# Shaping a minibinder against Variovorax Imm1

A glutamate lying beside a tryptophan on a β-strand gave this site its character, placing a charged hydrogen-bond acceptor among aromatic and aliphatic side chains. The target was the immunity protein Imm1 from Variovorax, and the binder was a helical miniprotein of 74 residues.

Target sequence: MIDVTLNGELRAVASPQALRTALARFDADLPHYELWLCVPDGPSLCMLRSGPDAWLMHLRHPGDPGFTSEGDTARDGVAHYTLSNGQVDEYPLAWCIGLPRCHDAVVHFFASAGGRFDGVAWRES

Starting binder: MEELRRLAEEYARGRRPSVFEQARVLRRILETDPDAPEELRELYEELVRYKHSGQPLRREGGFEDFLRRLKAAA

The predicted pose of the binder on its target:
């Protein structure tokens, strides 16, 4: 069972196909969001999105320093991401990999019960 | 603790540390300083729970509050 949490609220997701449909709706309905997928006592994946910019963090287990996505290293600057508690964090634009690639990684994590998607270039933190 | 003092000075000037930066700094301190205040371990454990489950971090009494108190004590 994989827990899906959007902006701090648990969401029922029955299948990878339902998840992909939900992602398209989240992107259409929200200007920004924080999405977590969690295998209890196992790996977790975060997608942080602000408008067209999104990036991923994959943890192999609780406490893992984790892996972040590597995007276009020529991009300077930061994007601002609102977390579920209202805190606004800044993260490099260079980490952002685009929404379709983020969706693929999120769906892969769900379908594989915690797998890290090979279509993303990951950097160990 | 020099990293935390520097962060407290930067915070006083308006630079907010990201959750990623907070977790990295706290983990380093807890790994290298056996006399670190217990509050730092509690703050780190909250970040670990957040980074695993997406449970919202509290707005008050957290890492930024610690930085404010650290700066005030200097």
């Amino acid at each position: 069972m994989i827990d899906v949490t959007l902006n701090g609220e648990l969401r029922a997701v029955a299948s990878p196909q339902a998840l992909r449909t939900a992602l398209a709706r989240f992107d259409a309905d929200l200007p920004h969001y924080e999405l977590w997928l969690c295998v209890p006592d196992g790996p977790s994946l975060c997608m942080l999105r602000s408008g067209p910019d999104a990036w991923l963090m994959h943890l192999r287990h609780p406490g893992d320093p984790g892996f972040t996505s590597e995007g276009d290293t020529a991009r300077d600057g930061v994007a601002h991401y609102t977390l579920s508690n209202g805190q606004v964090d800044e993260y490099p634009l260079a980490w952002c990999i685009g929404l379709p690639r983020c969706h693929d990684a999120v769906v892969h994590f769900f379908a594989s019960a915690g797998g890290r998607f090979d279509g993303v270039a990951w950097r160990e933190s | 603790m020099e990293e935390l003092r520097r962060l407290a000075e930067e915070y006083a000037r308006g630079r907010r540390p990201s959750v990623f930066e907070q977790a990295r700094v706290l983990r380093r301190i807890l790994e290298t300083d056996p006399d670190a205040p217990e509050e730092l371990r509690e703050l780190y454990e909250e970040l670990v729970r957040y980074k695993h489950s997406g449970q919202p971090l509290r707005r008050e009494g957290g890492f930024e509050d610690f930085l404010r108190r650290l700066k005030a004590a200097a």

All structures and binding outcomes here were computed, and none was checked by experiment. Each round made swaps in the best binder so far, called the reference.

## The approach to helix 2 and the helix 3 tyrosine

Round 1 tried S18T+Y50L+S53P. Binder S18 had rested against target D89 and Y91, Y50 had hydrogen-bonded to target E34 and leaned on W36, and S53 had grazed target T5, W36 and C38. Predicted affinity was far lower, and no reliable complex emerged. Leucine cannot make the tyrosine's hydrogen bond and proline may have distorted helix 3, but their effects were not separated.

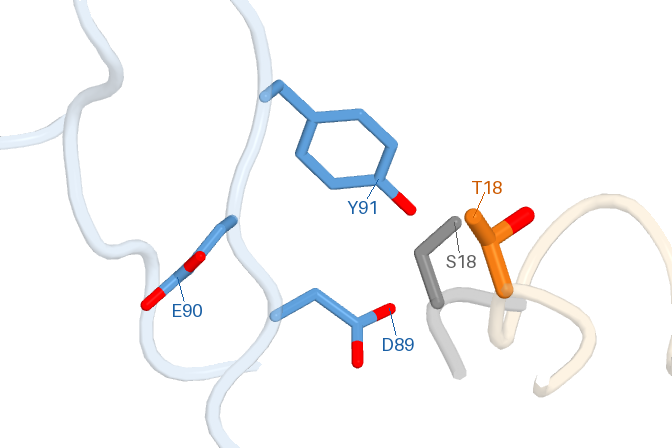
S18T near target D89, E90 and Y91, with the old side chain gray, the new one orange and target residues blue. Throughout, dashed lines are the polar contacts of just the one model drawn; the description keeps to bonds found in a majority of the models.

In round 2 came V19D+F20Y+S53V. On helix 2, V19 had touched target L83 and made a backbone hydrogen bond to D89, while F20 lay against target M57, Y91, W95 and S125. Binder S53 was peripheral. The set was predicted to impair binding severely, leaving the binder's placement uncertain. Added polarity against these largely hydrophobic partners may have been costly.

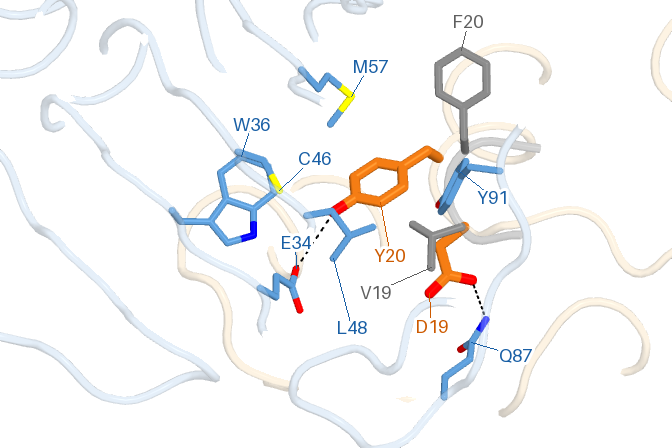
F20Y and V19D among target E34, W36, M57 and Y91.

Round 3 combined P17K+Y50S+E64R. Loop residue P17 had skimmed target Q87 and D89, E64 on helix 4 had skimmed Q87, and Y50 had held target E34 and W36. The result was a large predicted loss with no trustworthy pose. Serine was probably too short to stand in for tyrosine.

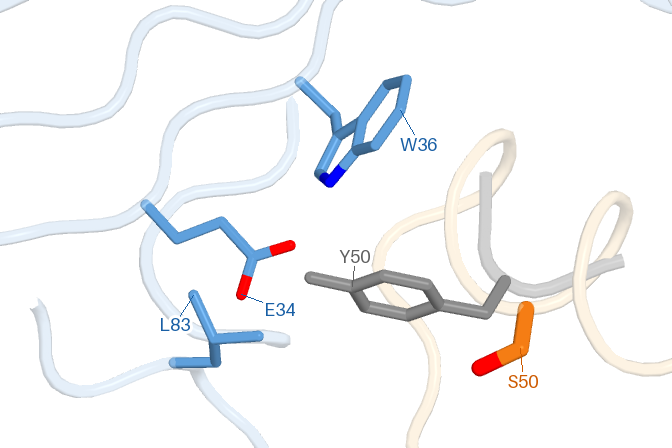
Y50S beside target E34, W36 and L83.

Round 4 changed three neighbours, S18P+V19R+F20L, which between them had covered target M57, L83, D89, Y91, W95 and S125. This variant was predicted to bind more tightly and became the reference. P18 kept the packing on target D89 and Y91. R19 hydrogen-bonded to target Q87 and made backbone hydrogen bonds to D89 and Y91. L20 sat against target Y91 and W95, adding its own backbone bond to Y91. Proline may have steadied the start of helix 2, where free backbone amides can meet a target strand, though the gain belonged to the whole trio.

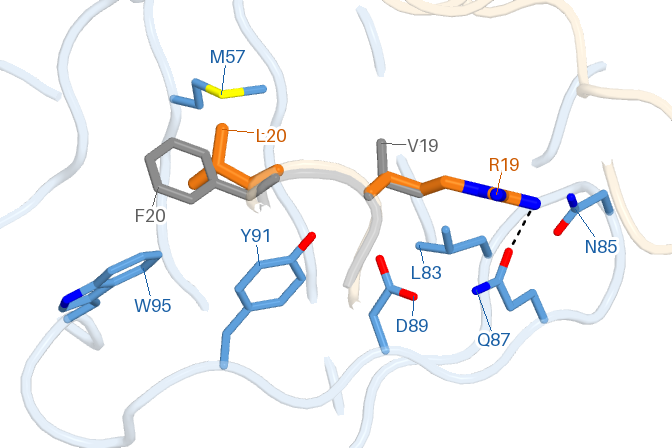
F20L and V19R with target Q87, D89, Y91 and W95.

## Along helices 2 and 3 and their loops

Round 5 tested R16E+L20F+R27Q. Loop residue R16 had lain on target Q87, and L20 on target Y91 and W95. Further along helix 2, R27 had bonded to the backbone of target G63 and touched P65. The variant scored far below the reference and could not be placed reliably. Phenylalanine had been accommodated in the starting design, so losing the arginines plausibly contributed.

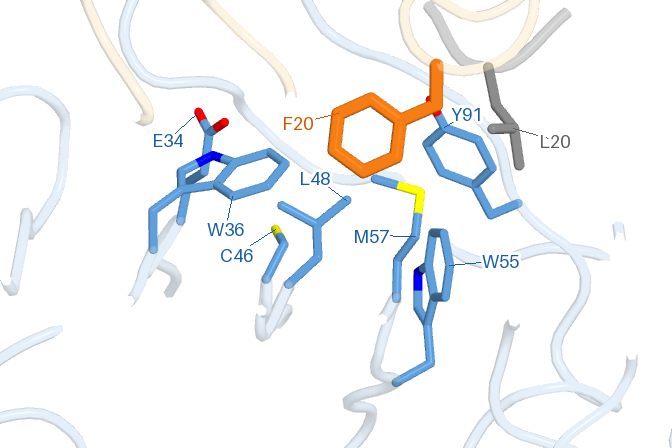
L20F facing target W36, W55, M57 and Y91.

Y50F+K51S+Q55M made up round 6. Y50 had bonded to target E34, while K51 had stretched across target W36, M57 and L59 with a backbone hydrogen bond to S44. Binder Q55 had no lasting partner. Predicted affinity fell sharply, and the pose was unresolved. Removing both the hydroxyl and lysine's long carbon chain probably loosened helix 3's hold.

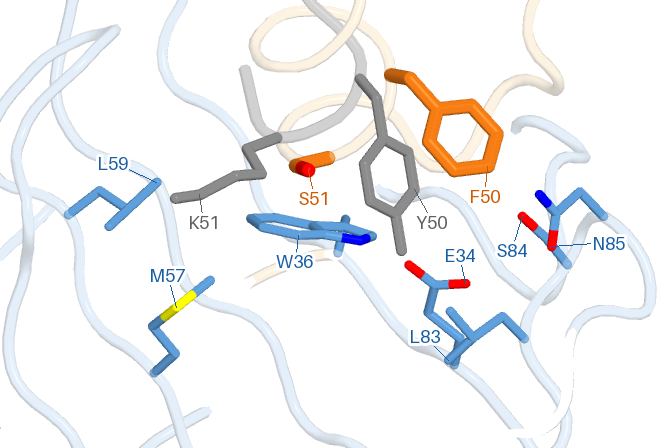
K51S and Y50F near target E34, W36, M57 and L59.

Round 7 introduced P17Q+R27M+L57Y. The loop residues P17 and L57 had only brushed target D89 and N85, respectively, whereas R27 had engaged target G63 and P65. The binder was predicted to bind much more weakly, without a dependable docking. Methionine could not replace arginine's hydrogen bond, and losing proline may have relaxed the loop.

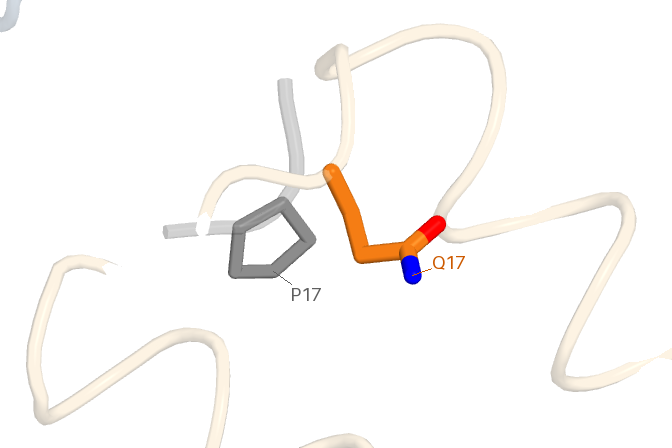
P17Q, with no target residue close enough to be drawn.

Round 8 brought R16H+P17L+G54W. R16 had contacted target Q87, P17 had grazed target D89, and G54, just past helix 3, had lightly met target T5, G8, W36 and C38. A large predicted loss followed, with no credible complex. Tryptophan may have been too bulky for the glycine's place.

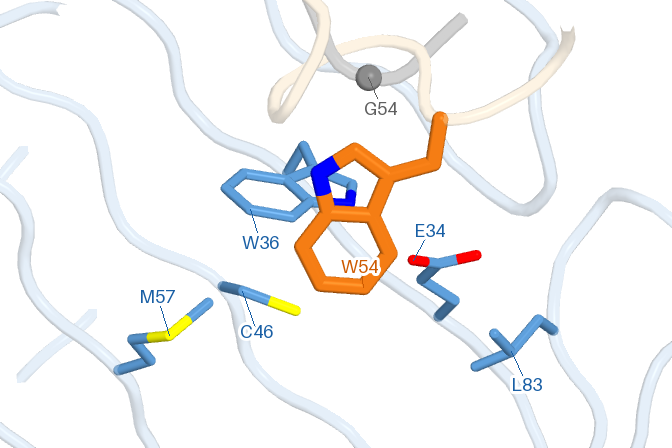
G54W laid onto the reference pose, among target E34, W36, C46 and M57.

In round 9 the swaps were L20A+R27A+V48L. L20 had packed against target Y91 and W95, R27 had reached target G63 and P65, and V48 on helix 3 had also met G63. The design scored far below the reference, and its placement was uncertain. The alanines likely stripped too much contact surface from helix 2.

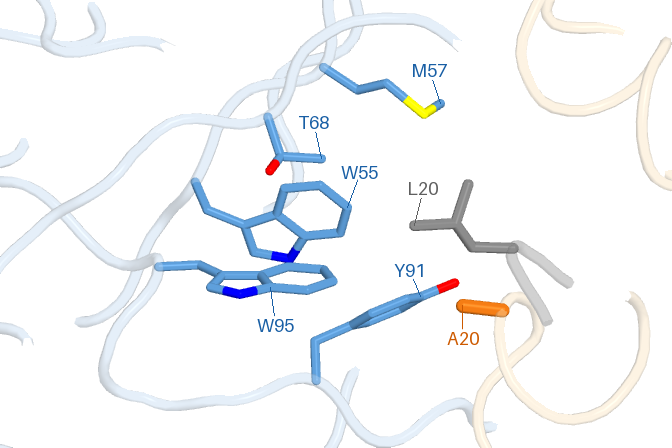
L20A opposite target M57, Y91 and W95.

## Helix 3 and the polar rim

Round 10 made Y50F alone, removing the hydroxyl from a side chain that had bonded to target E34 and packed against E34 and W36. It was predicted to impair binding. F50 kept no persistent target contact, binder K51 lost its backbone bond to target S44, and binder H52 traded packing on target D41 for L59. The hydroxyl therefore seemed to position both its own ring and the neighbouring residues.

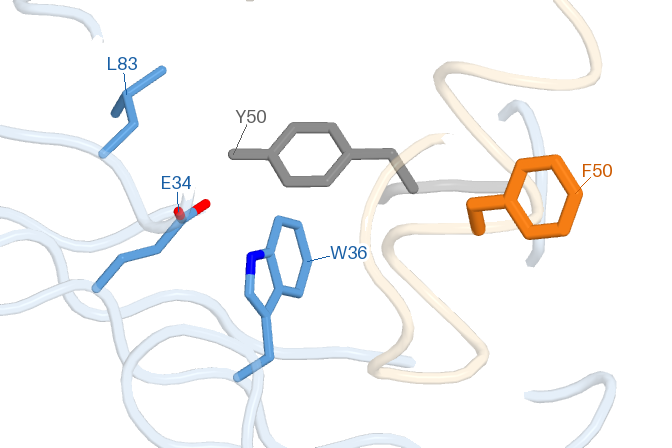
Y50F next to target E34, W36 and L83.

Round 11 replaced the same partner of target E34 and W36 through Y50P. Predicted affinity was far lower, with no convincing pose. Proline lacks the aromatic ring, the hydroxyl and a backbone amide hydrogen, so it probably disturbed the helix as well as the contact.

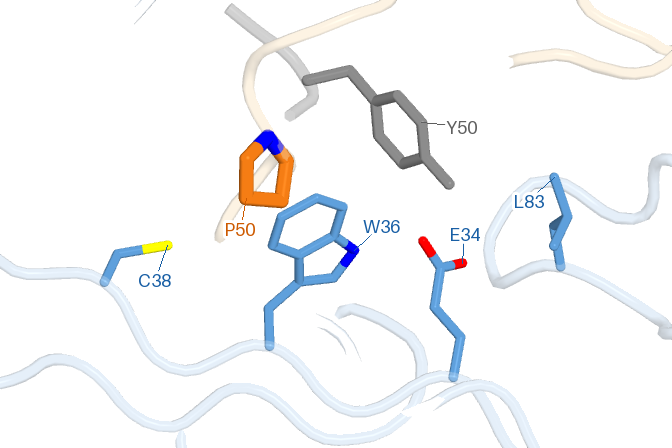
Y50P with target E34, W36, C38 and L83.

Round 12 applied R16D+H52N+Q55N. R16 had rested on target Q87, and H52 had bonded to the backbone of target D41 while touching D41 and P62. Binder Q55 had been essentially free. The predicted loss was large, and no arrangement could be trusted. Asparagine may have filled the histidine's niche poorly, and aspartate may have been repelled by target D89.

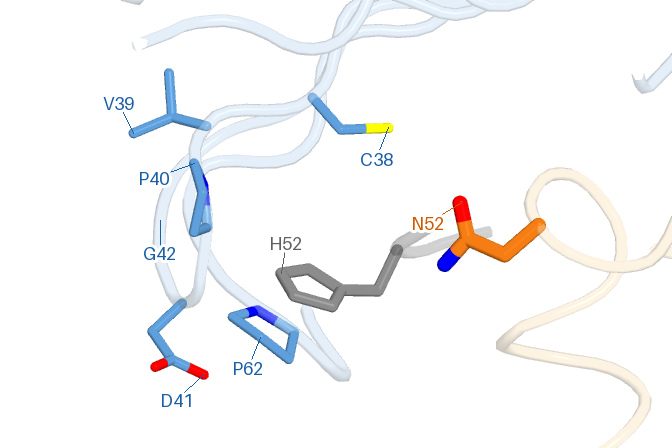
H52N laid onto the reference pose, near target C38, P40, D41 and P62.

Round 13 was the single swap E64Q, at a helix 4 position that had only skimmed target Q87. It was predicted to impair binding greatly and yielded no reliable complex. The swap removed a negative charge, but so faint a contact did not explain the result.

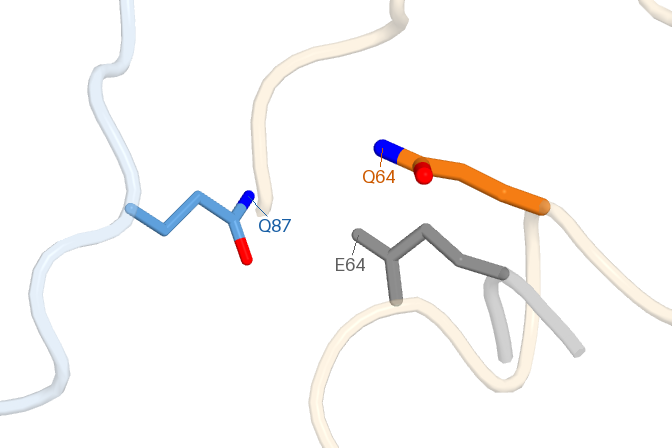
E64Q beside target Q87.

For round 14, the set was R16N+K51W+P56L. R16 had lain against target Q87, K51 across target W36, M57 and L59, and loop residue P56 on target G8, S84 and N85. The variant was predicted to bind far more weakly. N16 only grazed Q87, and L56 had no stable partner. W51 retained target W36 and M57 but lost L59 and the backbone bond to S44. The rigid indole may have shifted helix 3, since binder Y50 and H52 also lost packing.

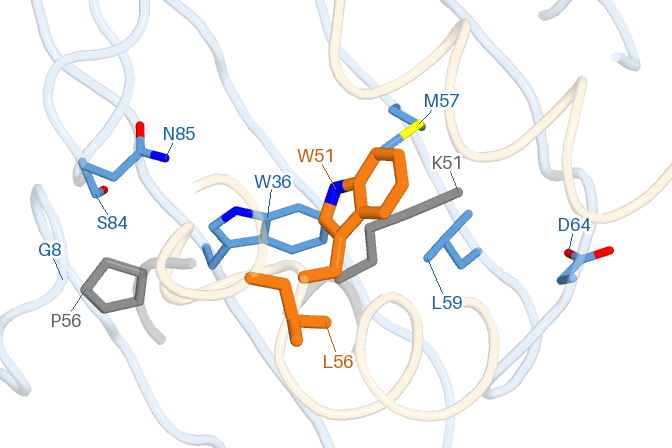
K51W and P56L with target W36, M57, S84 and N85.

Round 15 made S53T at the end of helix 3, where serine had lightly touched target T5 and C38. It produced a predicted gain and was carried forward. T53 formed a backbone hydrogen bond to target T5. Elsewhere, binder R19 gained packing on target L83 and binder L20 on target W55 and M57, although P56 lost target S84. Threonine's extra methyl may have adjusted how the whole binder sat.

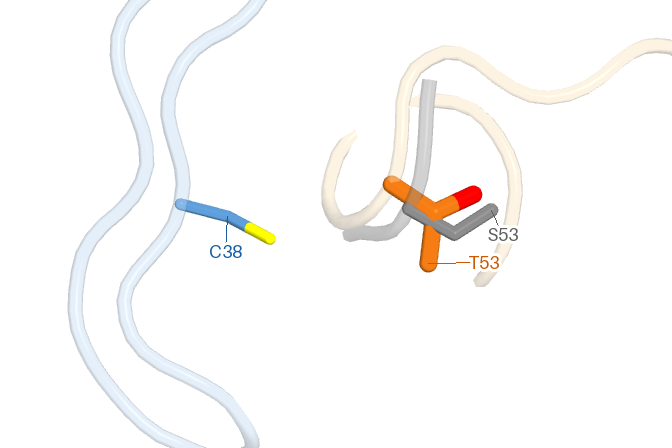
S53T beside target C38.

## The flanking loops and the central patch

Round 16 tried P18R+Y50H+G54S. P18 had sat on target D89 and Y91, Y50 had engaged target E34 and W36, and G54 had brushed target T5, G8 and W36. It scored far below the new reference, with the docking unresolved. Lost proline rigidity and histidine's shorter reach were both plausible causes.

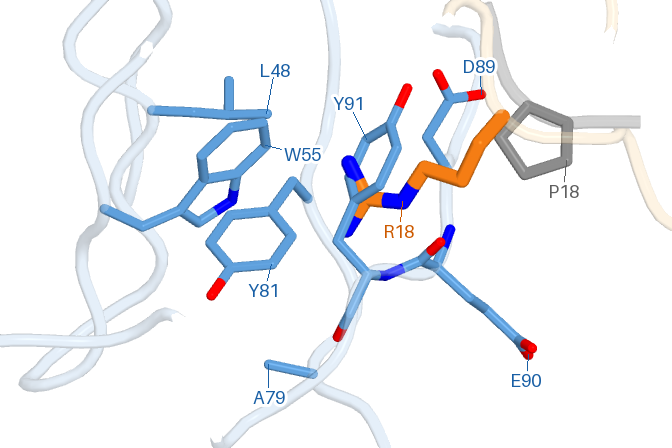
P18R laid onto the reference pose, near target Y81, D89 and Y91.

Round 17 combined R16F+L20I+E60M. The loop residues R16 and E60 had hydrogen-bonded to target Q87 and N85, respectively, and L20 had nestled among target W55, M57, Y91 and W95. Predicted affinity was much lower. F16 found no lasting partner, I20 lost W95, and M60 lay against target G86 and Q87. Binder R19 also lost its backbone bond to target Y91. The missing hydrogen bonds may have outweighed the packing that binder P56 regained.

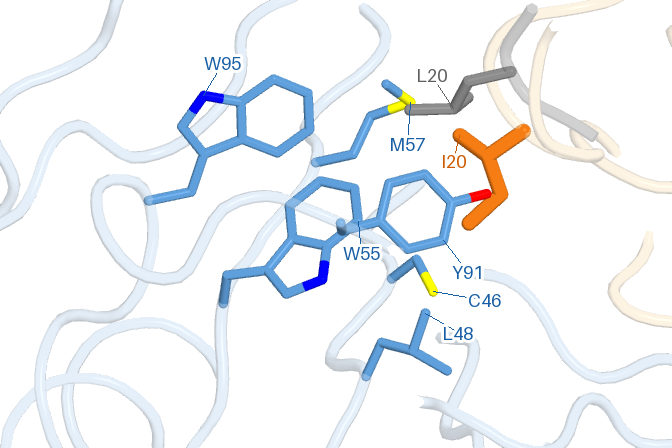
L20I among target W55, M57, Y91 and W95.

Round 18 introduced K51M+Q55R+E60P. K51 had spanned target W36, M57 and L59, Q55 had skimmed target T5, G8 and L10, and E60 had bonded to target N85. The set was predicted to improve binding and became the reference. M51 kept target W36, M57 and the backbone bond to S44, R55 remained marginal, and P60 packed against target N85 and Q87. Salt bridges appeared from binder R16 to target D89 and from binder R19 to target E34, while binder L20 and Y50 gave up target W55 and W36. Methionine plausibly offered lysine's flexibility without burying a charge, but no variant isolated it.

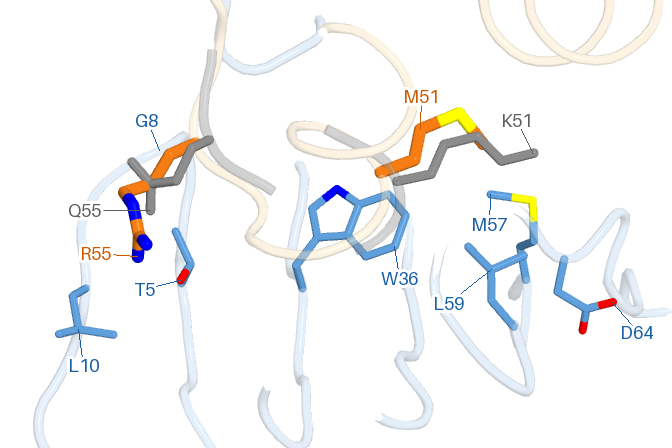
K51M and Q55R with target T5, L10, W36 and M57.

Round 19 tested Y50Q+R55M+E64P. Y50 had hydrogen-bonded to target E34 and the S84 backbone, R55 had grazed target T5, G8 and L10, and E64 had bonded to target Q87. The variant was predicted to bind far more weakly. Q50 and M55 made only glancing contacts, and P64 had no steady one. Binder R16 lost its salt bridge, and M51 its bond to target S44. Glutamine probably could not mimic tyrosine, and proline may have strained helix 4.

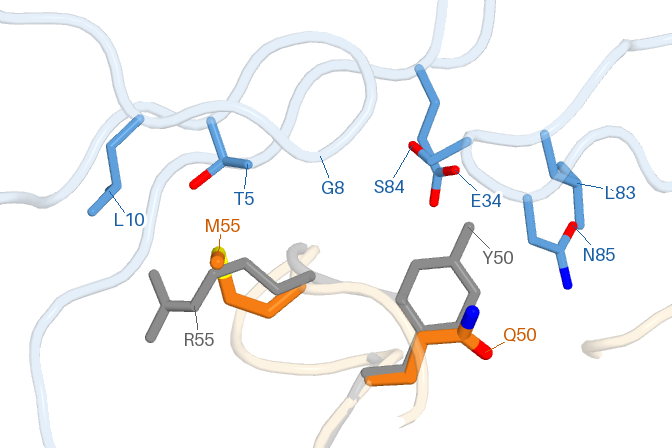
Y50Q and R55M near target T5, G8, E34 and S84.

## The interface as a whole

The best design came from round 18 and carried S18P+V19R+F20L+K51M+S53T+Q55R+E60P. It scored far above the start, with a confidently predicted interface.

Final binder: MEELRRLAEEYARGRRPPRLEQARVLRRILETDPDAPEELRELYEELVRYMHTGRPLRRPGGFEDFLRRLKAAA

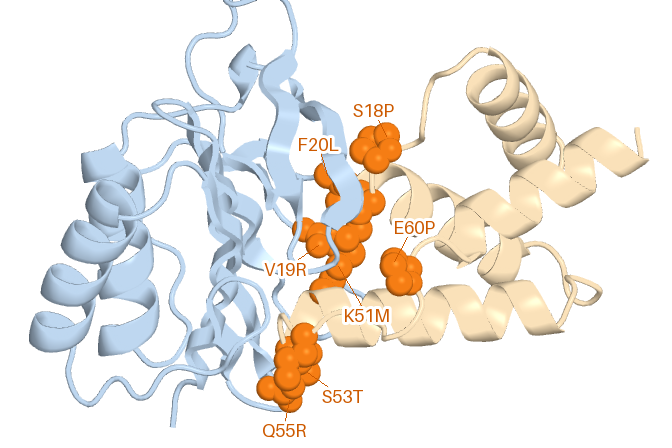
The final complex, with the target pale blue, the binder pale orange and side chains that differ from the start as orange spheres.

The predictions favored two main contact regions. Around the start of helix 2, they preferred arginines at binder positions 16 and 19 to pair with target D89 and E34, proline at 18, and leucine at 20 against target M57, Y91 and W95. Backbone hydrogen bonds tied this segment to target D89 and Y91.

On helix 3, they favored tyrosine at 50 for target E34, a flexible nonpolar chain at 51 over target W36 and M57, histidine at 52 against the target's D41 loop, and threonine at 53 near target T5. At the rim, the best binder kept R27 against target P65, and P56, P60 and E64 along target S84, N85 and Q87.

Single swaps supported only binder Y50, T53 and E64, so the other preferences were less certain. The predictions argued against replacing Y50 or neutralizing E64 and, more tentatively, against removing the arginines at 16 and 27 or putting tryptophan at 51 or 54.